The target is a histidine phosphatase family protein from Pseudomonadota, possibly a single domain of the full protein. Its binding site is built from helices and loops that mix exposed hydrophobic side chains with charged ones, and the binder is a 119-residue nanobody.

Target sequence: MKLISLVRHGQASFGADNYDQLSPKGVAQTQWLGDSFRQSGRQVHALMSGSMARQKDSLKHFLSHYYVTREGIELTEITHHVQNIANPSLTMPLLLGEDSSFNEFNHEQILYKAGLPFEDKASFMAYLSSQTHPEISFTEIFTQAMSRWQSGQYDNDYDESWQHFLQRTWNGFERLMAQTGEHEHAMVFTSGGVIASIMQQVMKLSDVQAFDLNWHIANASVHQFRVSDQGVFLQTFNEFSYLYQQGEQMVTWR

Starting nanobody: QLQLQESGPGLVKPSETLSLTCTVSGGSVSAIGYSWGWIRQPPGKGLEWIGHIDDAGFTKYEPSLENRVTISVDTSKNQFSLKLSSVTAADTAVYYCARIDQQFGVYHRGQGTLVTVSS

Predicted structure:
Amino acid sequence: MKLISLVRHGQASFGADNYDQLSPKGVAQTQWLGDSFRQSGRQVHALMSGSMARQKDSLKHFLSHYYVTREGIELTEITHHVQNIANPSLTMPLLLGEDSSFNEFNHEQILYKAGLPFEDKASFMAYLSSQTHPEISFTEIFTQAMSRWQSGQYDNDYDESWQHFLQRTWNGFERLMAQTGEHEHAMVFTSGGVIASIMQQVMKLSDVQAFDLNWHIANASVHQFRVSDQGVFLQTFNEFSYLYQQGEQMVTWR
Amino acid sequence: QLQLQESGPGLVKPSETLSLTCTVSGGSVSAIGYSWGWIRQPPGKGLEWIGHIDDAGFTKYEPSLENRVTISVDTSKNQFSLKLSSVTAADTAVYYCARIDQQFGVYHRGQGTLVTVSS
Repeated sequence: MKLISLVRHGQASFGADNYDQLSPKGVAQTQWLGDSFRQSGRQVHALMSGSMARQKDSLKHFLSHYYVTREGIELTEITHHVQNIANPSLTMPLLLGEDSSFNEFNHEQILYKAGLPFEDKASFMAYLSSQTHPEISFTEIFTQAMSRWQSGQYDNDYDESWQHFLQRTWNGFERLMAQTGEHEHAMVFTSGGVIASIMQQVMKLSDVQAFDLNWHIANASVHQFRVSDQGVFLQTFNEFSYLYQQGEQMVTWR
Repeated sequence: QLQLQESGPGLVKPSETLSLTCTVSGGSVSAIGYSWGWIRQPPGKGLEWIGHIDDAGFTKYEPSLENRVTISVDTSKNQFSLKLSSVTAADTAVYYCARIDQQFGVYHRGQGTLVTVSS
């Protein structure tokens, strides 16, 4: 029996220069995830990510807090629990690198190809800022855009169809399952859409149900699947309660 | 209804510290899901982000300004502030405070206040 964990990257940064960068909160979230796994003794034998910067950086910050040696410890802010900082039962995970099959779909292209009056990010943000309830307006617009993409009727408008997205994410998951040994745990840092697509395949969700699920996947949340000769089964979904120990404001759903 | 009002000296001497306060009404600086930031517009130029502080106290500053900028929150007065040290004439601008929605990136800004750096 193998264990596969999919982790949504930490909160992404606001700013025109680099949307594919973790926010300071996102860095903290992924570091606390590492602390949580280290302190509870949850073994991770292999690590990989998609190729997006926010995914790679989430892995980096998780690892630096998950696998801590006595020589590598800053003995200041976190040393009030010294017996929990270094966990000698843990070993360094095998670093499997990047697999772009775990990259998020191109939500900007999907949004702007929906035939709405928005040709770029600036005009879209201006429209939202003019609305009484920007979050409701965004949700309505994005739901329509996603429905259009998922329909398959407009596949020529997009660089990647919904069906191709489902296929490539599942192919990545299958490769990871094949690379993971018996009684091993592999962990992938990825994005909400990828997690939702894997959930759709495992749980036989409709396209609408998978999209609805995506809205509720928290930043730095953990989703675990058991793999055996009997198939792939969901073990846990949307683990983020460790963030509440740091304060309610540390739970985000971007 | 949310309102943001900038206050502070309109004239600052070179090498001194520019200090501005934003008073928030119709909302709370402690509201979860929001960040509080500062933007400026130098004469004849576009808007420039200075930085922001989030609902957990984490800050992010424009890299070119990082060593001169401090943004802080005073929850007792429902205010947040900007300090920009070692100012020069290049820091002359209209300064705006803003509330930023962390999920969508949309922001609501104040009316702005002109700060002139001159001896």

Every structure described here is a computed model of the complex, and every binding outcome is a prediction rather than a measurement. Residues are numbered sequentially along each chain, not by an antibody scheme.

At the start, the nanobody's CDR1 rests on target Glu248 and Gln249, and CDR2 covers target Pro24 and Lys25. CDR3 reaches from target Phe14 across to the helical surface between Met125 and Phe138.

Round 1 tests D101S in CDR3. With it engineered into the binder, the target is predicted to find a tighter partner. Binder Asp101 has no steady contact, whereas Ser101 settles against target Glu135. Binder Val106 also reaches Glu135, and binder Gln103 shifts from target Arg254 to Trp253. Removing a negative charge probably lets the loop approach the glutamate. D101S is carried forward.

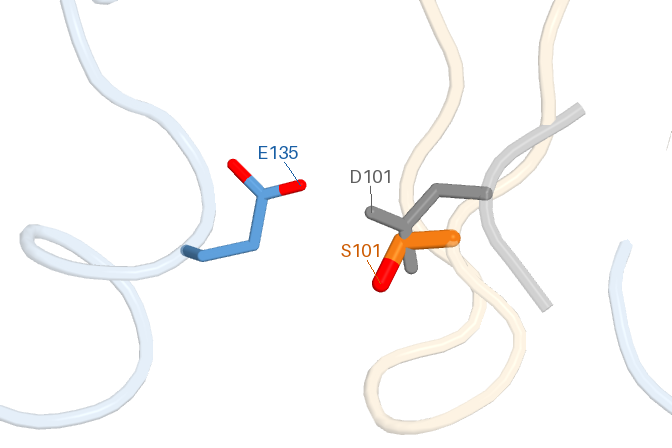
D101S beside target Glu135, with the old side chain in gray, the new one in orange and the target in blue. Here and below, any dashes link polar atoms that lie close in one sampled model; a bond that most other predictions lack is treated as absent in the text.

For the Y107H variant of round 2, the predicted strength of binding shrinks sharply. Binder Tyr107 only grazes target Ser129, yet with histidine the nanobody cannot be placed reliably on the target. So light a contact does not explain so large a loss. Tyr107 stays.

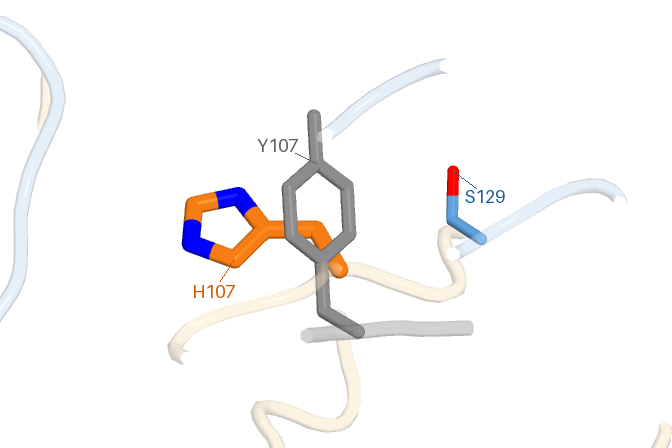
Y107H beside target Ser129.

Round 3 pairs F58S with Q103I, and the expected effect on affinity is strongly detrimental. Beforehand, binder Phe58 lies against target Pro24 and Lys25, and binder Gln103 against target Trp253. Afterward, no dependable complex emerges. Serine gives up a broad nonpolar face, while isoleucine replaces a flexible polar side chain with a branched hydrophobic one. Either could be responsible, and neither is kept.

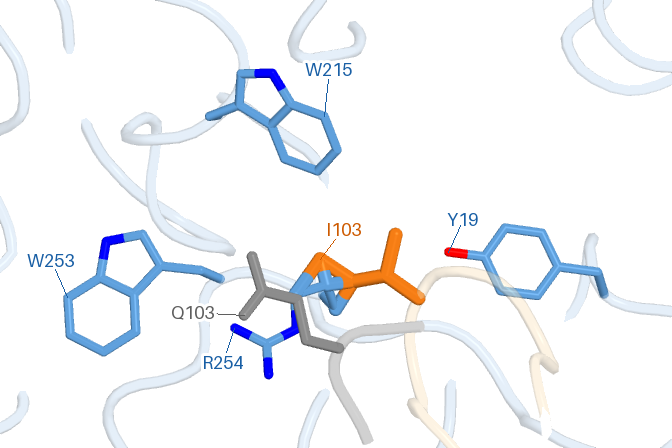
Q103I among target Tyr19, Trp215, Trp253 and Arg254.

Under S101R in round 4, the modelled affinity moves far downward. Binder Ser101 sits against target Glu135, so an arginine might seem able to form a salt bridge, but the variant has no well-defined binding mode. The likely reading is that this position has too little room for a long side chain, even one of complementary charge. Serine remains.

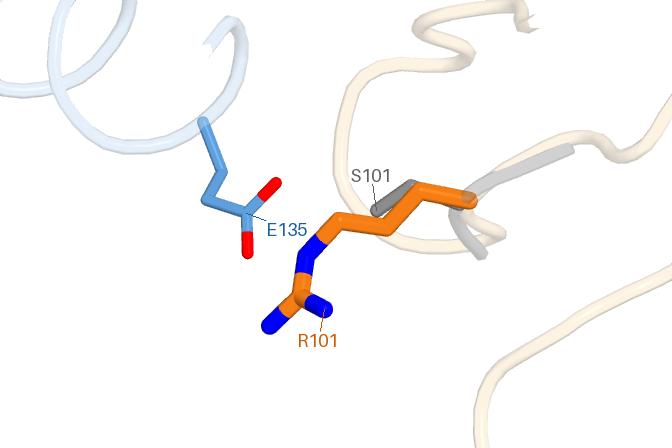
S101R beside target Glu135.

If Q102T and G105P are engineered into the binder, as in round 5, the target is expected to find it a looser partner. Binder Gln102 hydrogen-bonds to target Gln11 and Lys25 and leans on Phe14, while the shorter threonine only brushes target Gln11 and Arg254. Binder Pro105 meets target Phe124 and Phe138, where glycine makes only faint contacts. Meanwhile, binder Ser35 and His52 lose target Phe14, and binder Trp49 loses target Ala16. The lost hydrogen bonds or a stiffened loop may outweigh the new packing, and the pair is dropped.

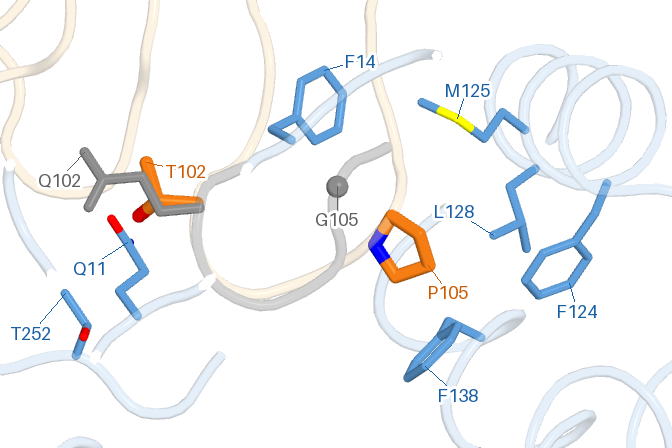
G105P and Q102T with target Gln11, Phe14, Phe124, Phe138 and nearby residues.

For the round 6 variant, S35M with A56D, the computed strength of binding falls steeply. Binder Ser35 rests on target Phe14, and binder Ala56 lies at the edge of target Lys25, Gln249 and Met250. With both enlarged, the model finds no convincing placement. Methionine may crowd the phenylalanine, or aspartate may put a charge in a confined space, but the two effects cannot be separated. Both mutations are set aside.

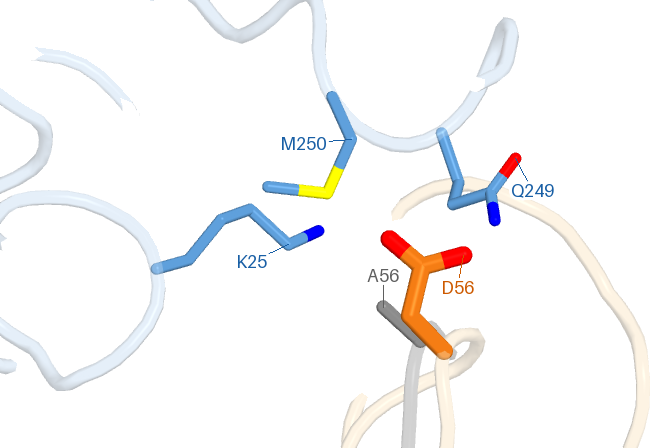
A56D laid onto the earlier design's pose, near target Lys25, Gln249 and Met250.

Round 7 combines H52R and S101A, with a detrimental effect on predicted affinity. Binder His52 packs against target Phe14 and hydrogen-bonds to Asp17, whereas arginine keeps only a glancing contact with Phe14. Binder Ala101 scarcely reaches target Glu135, which serine contacts steadily. Binder Gln103 regains target Arg254, but binder Ser35 and Ile100 come off Phe14, and binder Trp49 off target Ala16. A loosened hold on that target loop is a plausible cause, though neither mutation is isolated. The best design so far is unchanged.

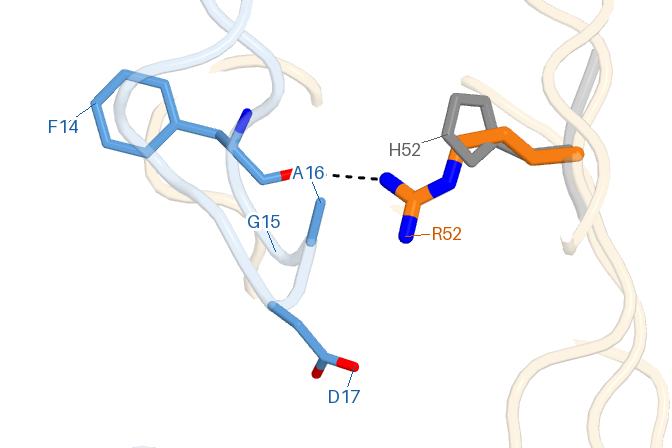
H52R beside target Phe14, Gly15, Ala16 and Asp17.

Under K60E and Q102E in round 8, the predicted affinity moves upward. Binder position 60 trades a hydrogen bond to target Gln21 for one to Ser13, and fits against target Ser13, Ser23 and Pro24. Binder position 102 gives up target Gln11 and Phe14, but its hydrogen bond to target Lys25 becomes a salt bridge, and it adds a backbone hydrogen bond with target Arg254. Binder Ser35 eases off Phe14. Added negative charge probably suits the neighbourhood of Lys25 and Arg254, although the credit belongs to the pair. Both join D101S in the best design so far.

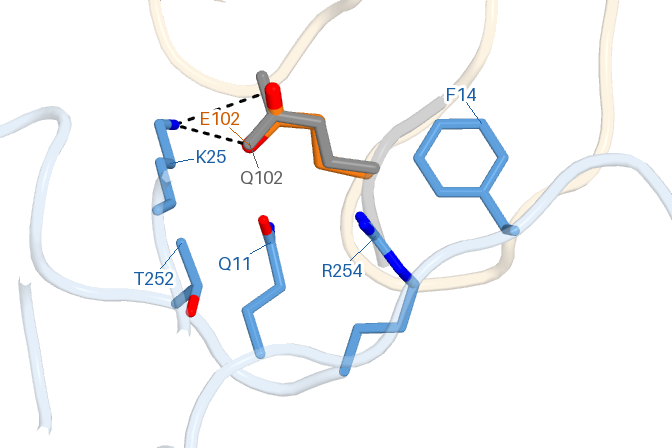
Q102E among target Gln11, Phe14, Lys25, Thr252 and Arg254.

With E102D and Y107F built in for round 9, the target is predicted to find an essentially unchanged partner. Binder Asp102 keeps the backbone hydrogen bond with target Arg254, and its salt bridge moves from target Lys25 to that arginine. Binder Phe107 holds target Met125 but lacks tyrosine's contact with Ser129. The acid seems able to use either basic neighbour, and the tyrosine hydroxyl looks dispensable in this combination. Neither mutation is adopted.

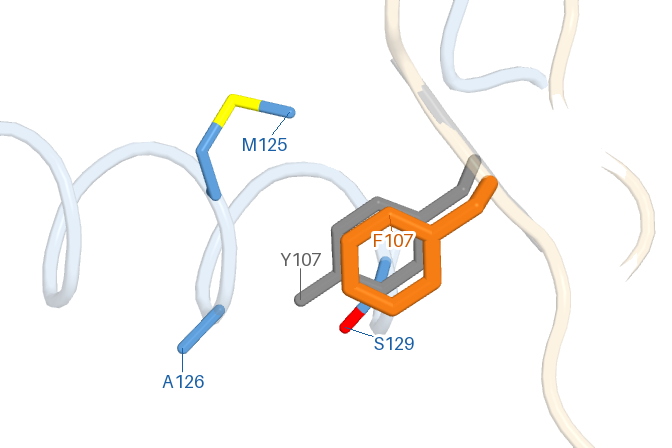
Y107F beside target Met125, Ala126 and Ser129.

For the F104L variant of round 10, the modelled strength of binding persists at about the same level. Leucine touches the same target residues as binder Phe104, namely Glu135, Phe138 and Trp215, which suggests that hydrophobic bulk matters here more than aromaticity. Binder Val106 loses target Glu135 and binder Tyr107 loses target Ser129, at no evident cost. Phe104 is retained.

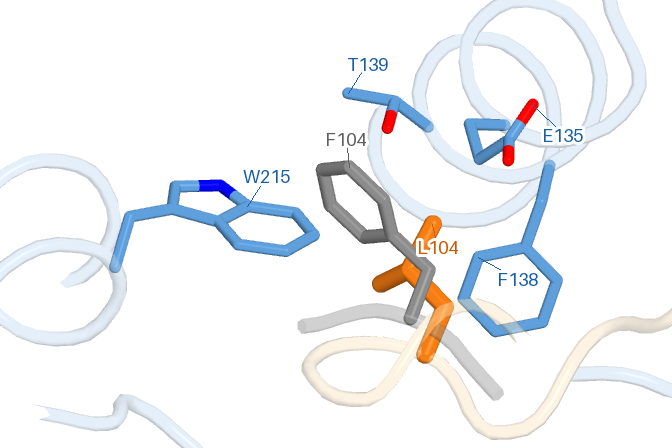
F104L among target Glu135, Phe138, Thr139 and Trp215.

Round 11 makes F58W, and the expected effect on affinity is detrimental. Tryptophan keeps the contacts of binder Phe58 with target Pro24, Lys25 and Met250, and adds target Trp32. Binder Trp49 and Glu60 gain contacts with target Phe14, and binder Ala56 with target Gln249. However, binder Asp55 loses its salt bridge to Lys25, binder Ile32 leaves Gln249, and binder Gln103 leaves target Trp253. The larger ring appears to shift the interface, displacing more useful contacts than it creates. Phe58 stays.

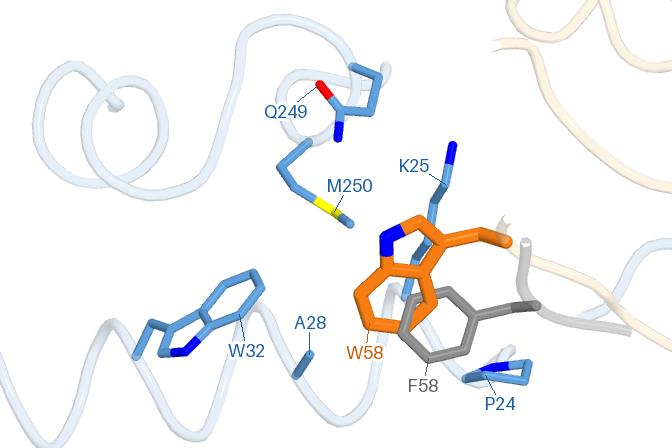
F58W among target Pro24, Lys25, Ala28, Trp32, Gln249 and Met250.

Under A56K in round 12, the computed affinity drops a long way. Binder Ala56 tucks against target Met250, and the lysine variant yields no trustworthy arrangement of the two proteins. Lysine may be repelled by target Lys25, but a shortage of space would also fit the earlier loss with the pair containing A56D. Alanine is kept.

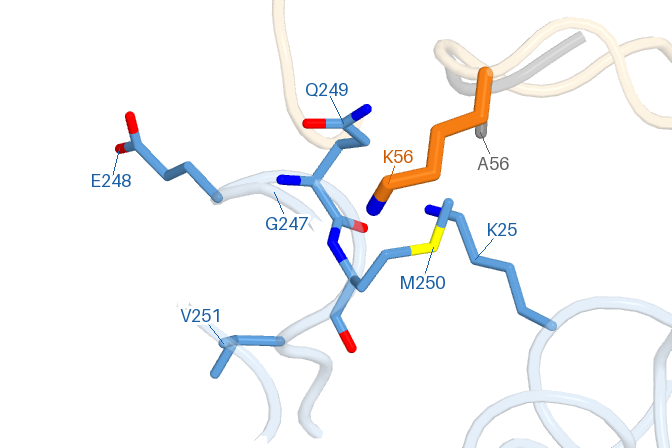
A56K laid onto the earlier design's pose, near target Lys25 and Gly247 through Val251.

If S35V is introduced, as in round 13, the target is expected to find much the same partner. Valine packs against target Phe14, which binder Ser35 now only skims, and binder Tyr107 gains a backbone hydrogen bond with target Ser129. In exchange, binder Ile100, Ser101 and Phe104 lose target Phe14, Glu135 and Trp215, respectively. The gains and losses seem to cancel, and the mutation is not carried forward.

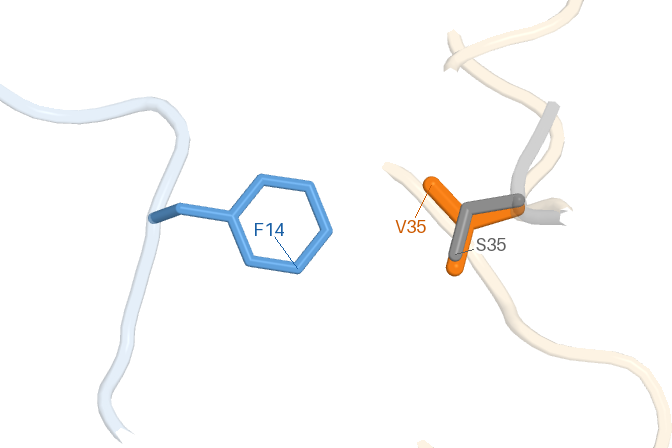
S35V beside target Phe14.

For the round 14 variant, S101G with G105A, the predicted strength of binding shrinks. Binder Ala105 rests on target Phe14 and Met125, where glycine hardly reaches Met125. Binder Gly101, though, leaves target Glu135 and merely grazes Arg254. Binder Glu102 loses its backbone hydrogen bond with Arg254, and binder Glu60 and Gln103 lose target Ser23 and Trp253, respectively. Moving a glycine changes where a loop can bend, so either mutation may reshape CDR3. Both are discarded.

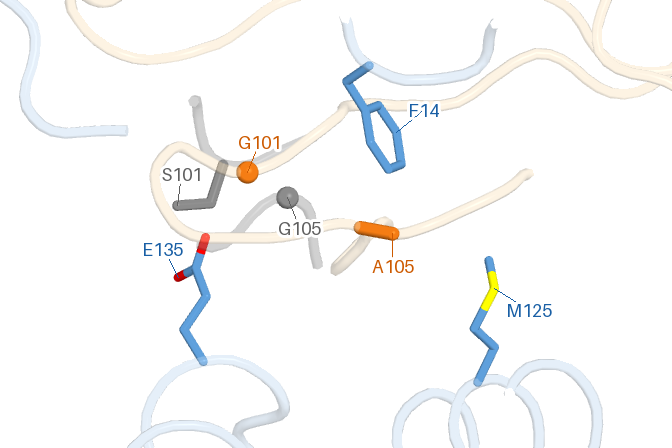
G105A and S101G with target Phe14, Met125 and Glu135.

Round 15 tries I100Y, whose effect on modelled affinity is severely detrimental. Binder Ile100 lies against target Phe14, and with tyrosine there the model no longer settles on a credible complex. Two aromatic rings can pack well together, but the longer, rigid side chain probably does not fit this space. Ile100 remains.

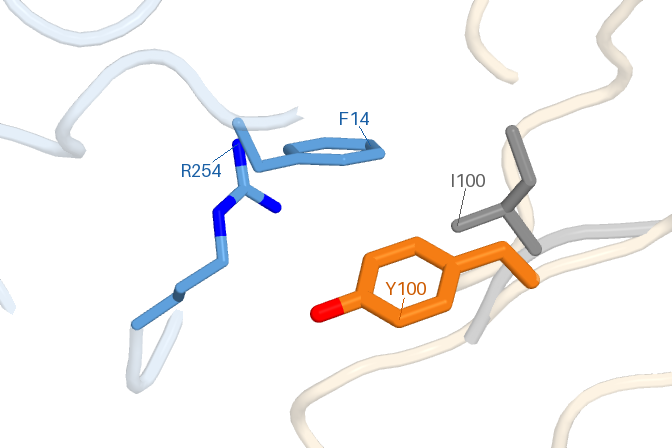
I100Y laid onto the earlier design's pose, near target Phe14 and Arg254.

Under I32R and Y107L in round 16, the predicted affinity moves sharply downward. Binder Ile32 touches target Glu248 and Gln249, while arginine forms a salt bridge with Glu248 and gives up Gln249. Binder Leu107 leaves target Met125 for Leu128, Pro134 and Glu135, with a backbone hydrogen bond to Ser129. Binder Trp49, Ala56 and Glu102 pick up target Phe14, Gln249 and Thr252, respectively, but binder Val106 loses Leu128 and Pro134, and binder Ser101 loses Glu135. Leucine may be displacing its neighbours, yet the contacts do not account for the size of the drop or show which mutation causes it. Neither is kept.

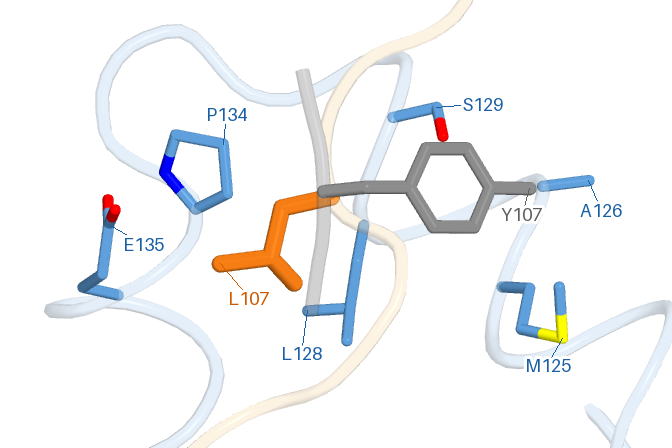
Y107L among target Met125, Ala126, Leu128, Ser129, Pro134 and Glu135.

The best design overall is the one from round 8, carrying K60E, D101S and Q102E. It is predicted to bind far better than the starting nanobody, and its interface is modelled with confidence.

Final nanobody: QLQLQESGPGLVKPSETLSLTCTVSGGSVSAIGYSWGWIRQPPGKGLEWIGHIDDAGFTEYEPSLENRVTISVDTSKNQFSLKLSSVTAADTAVYYCARISEQFGVYHRGQGTLVTVSS

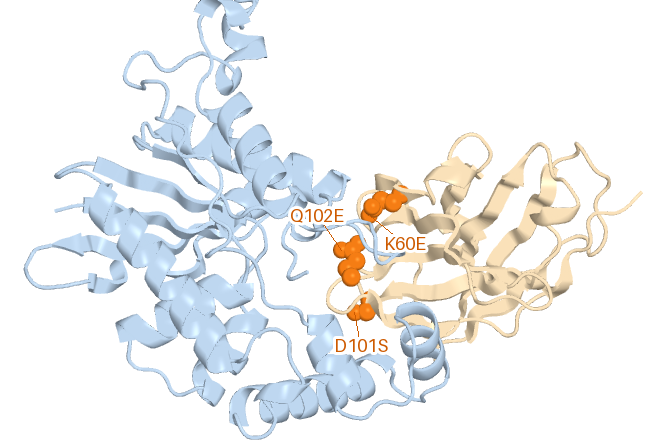
The final complex, with the target in pale blue, the binder in pale orange and the side chains that differ from the start as orange spheres.

Against this target, the predictions favor a binder that matches the local charges. Acidic side chains at binder positions 55 and 102 pair with target Lys25, and the one at 102 also engages target Arg254. Binder Glu60, tested only alongside Glu102, hydrogen-bonds to target Ser13. Opposite target Glu135, binder position 101 does best with a small, neutral serine. Aspartate and arginine are both disfavored there, and alanine and glycine appear only in pairs with weaker predicted binding.

The predictions also favor nonpolar side chains of closely fitted size. Binder His52 and Ile100 hold target Phe14, binder Ala56 and Phe58 cover target Met250, and binder Ile32 rests on target Glu248 and Gln249. Binder Phe104, Val106 and Tyr107 span the target surface from Met125 to Phe138. Leucine is tolerated at binder position 104 and valine at 35, as is phenylalanine at 107 together with aspartate at 102. The models argue against histidine at 107 and against the bulkier replacements tried at 56, 58 and 100. They also suggest care with binder Gly105, since both pairs that replace it add packing there while losing contacts elsewhere.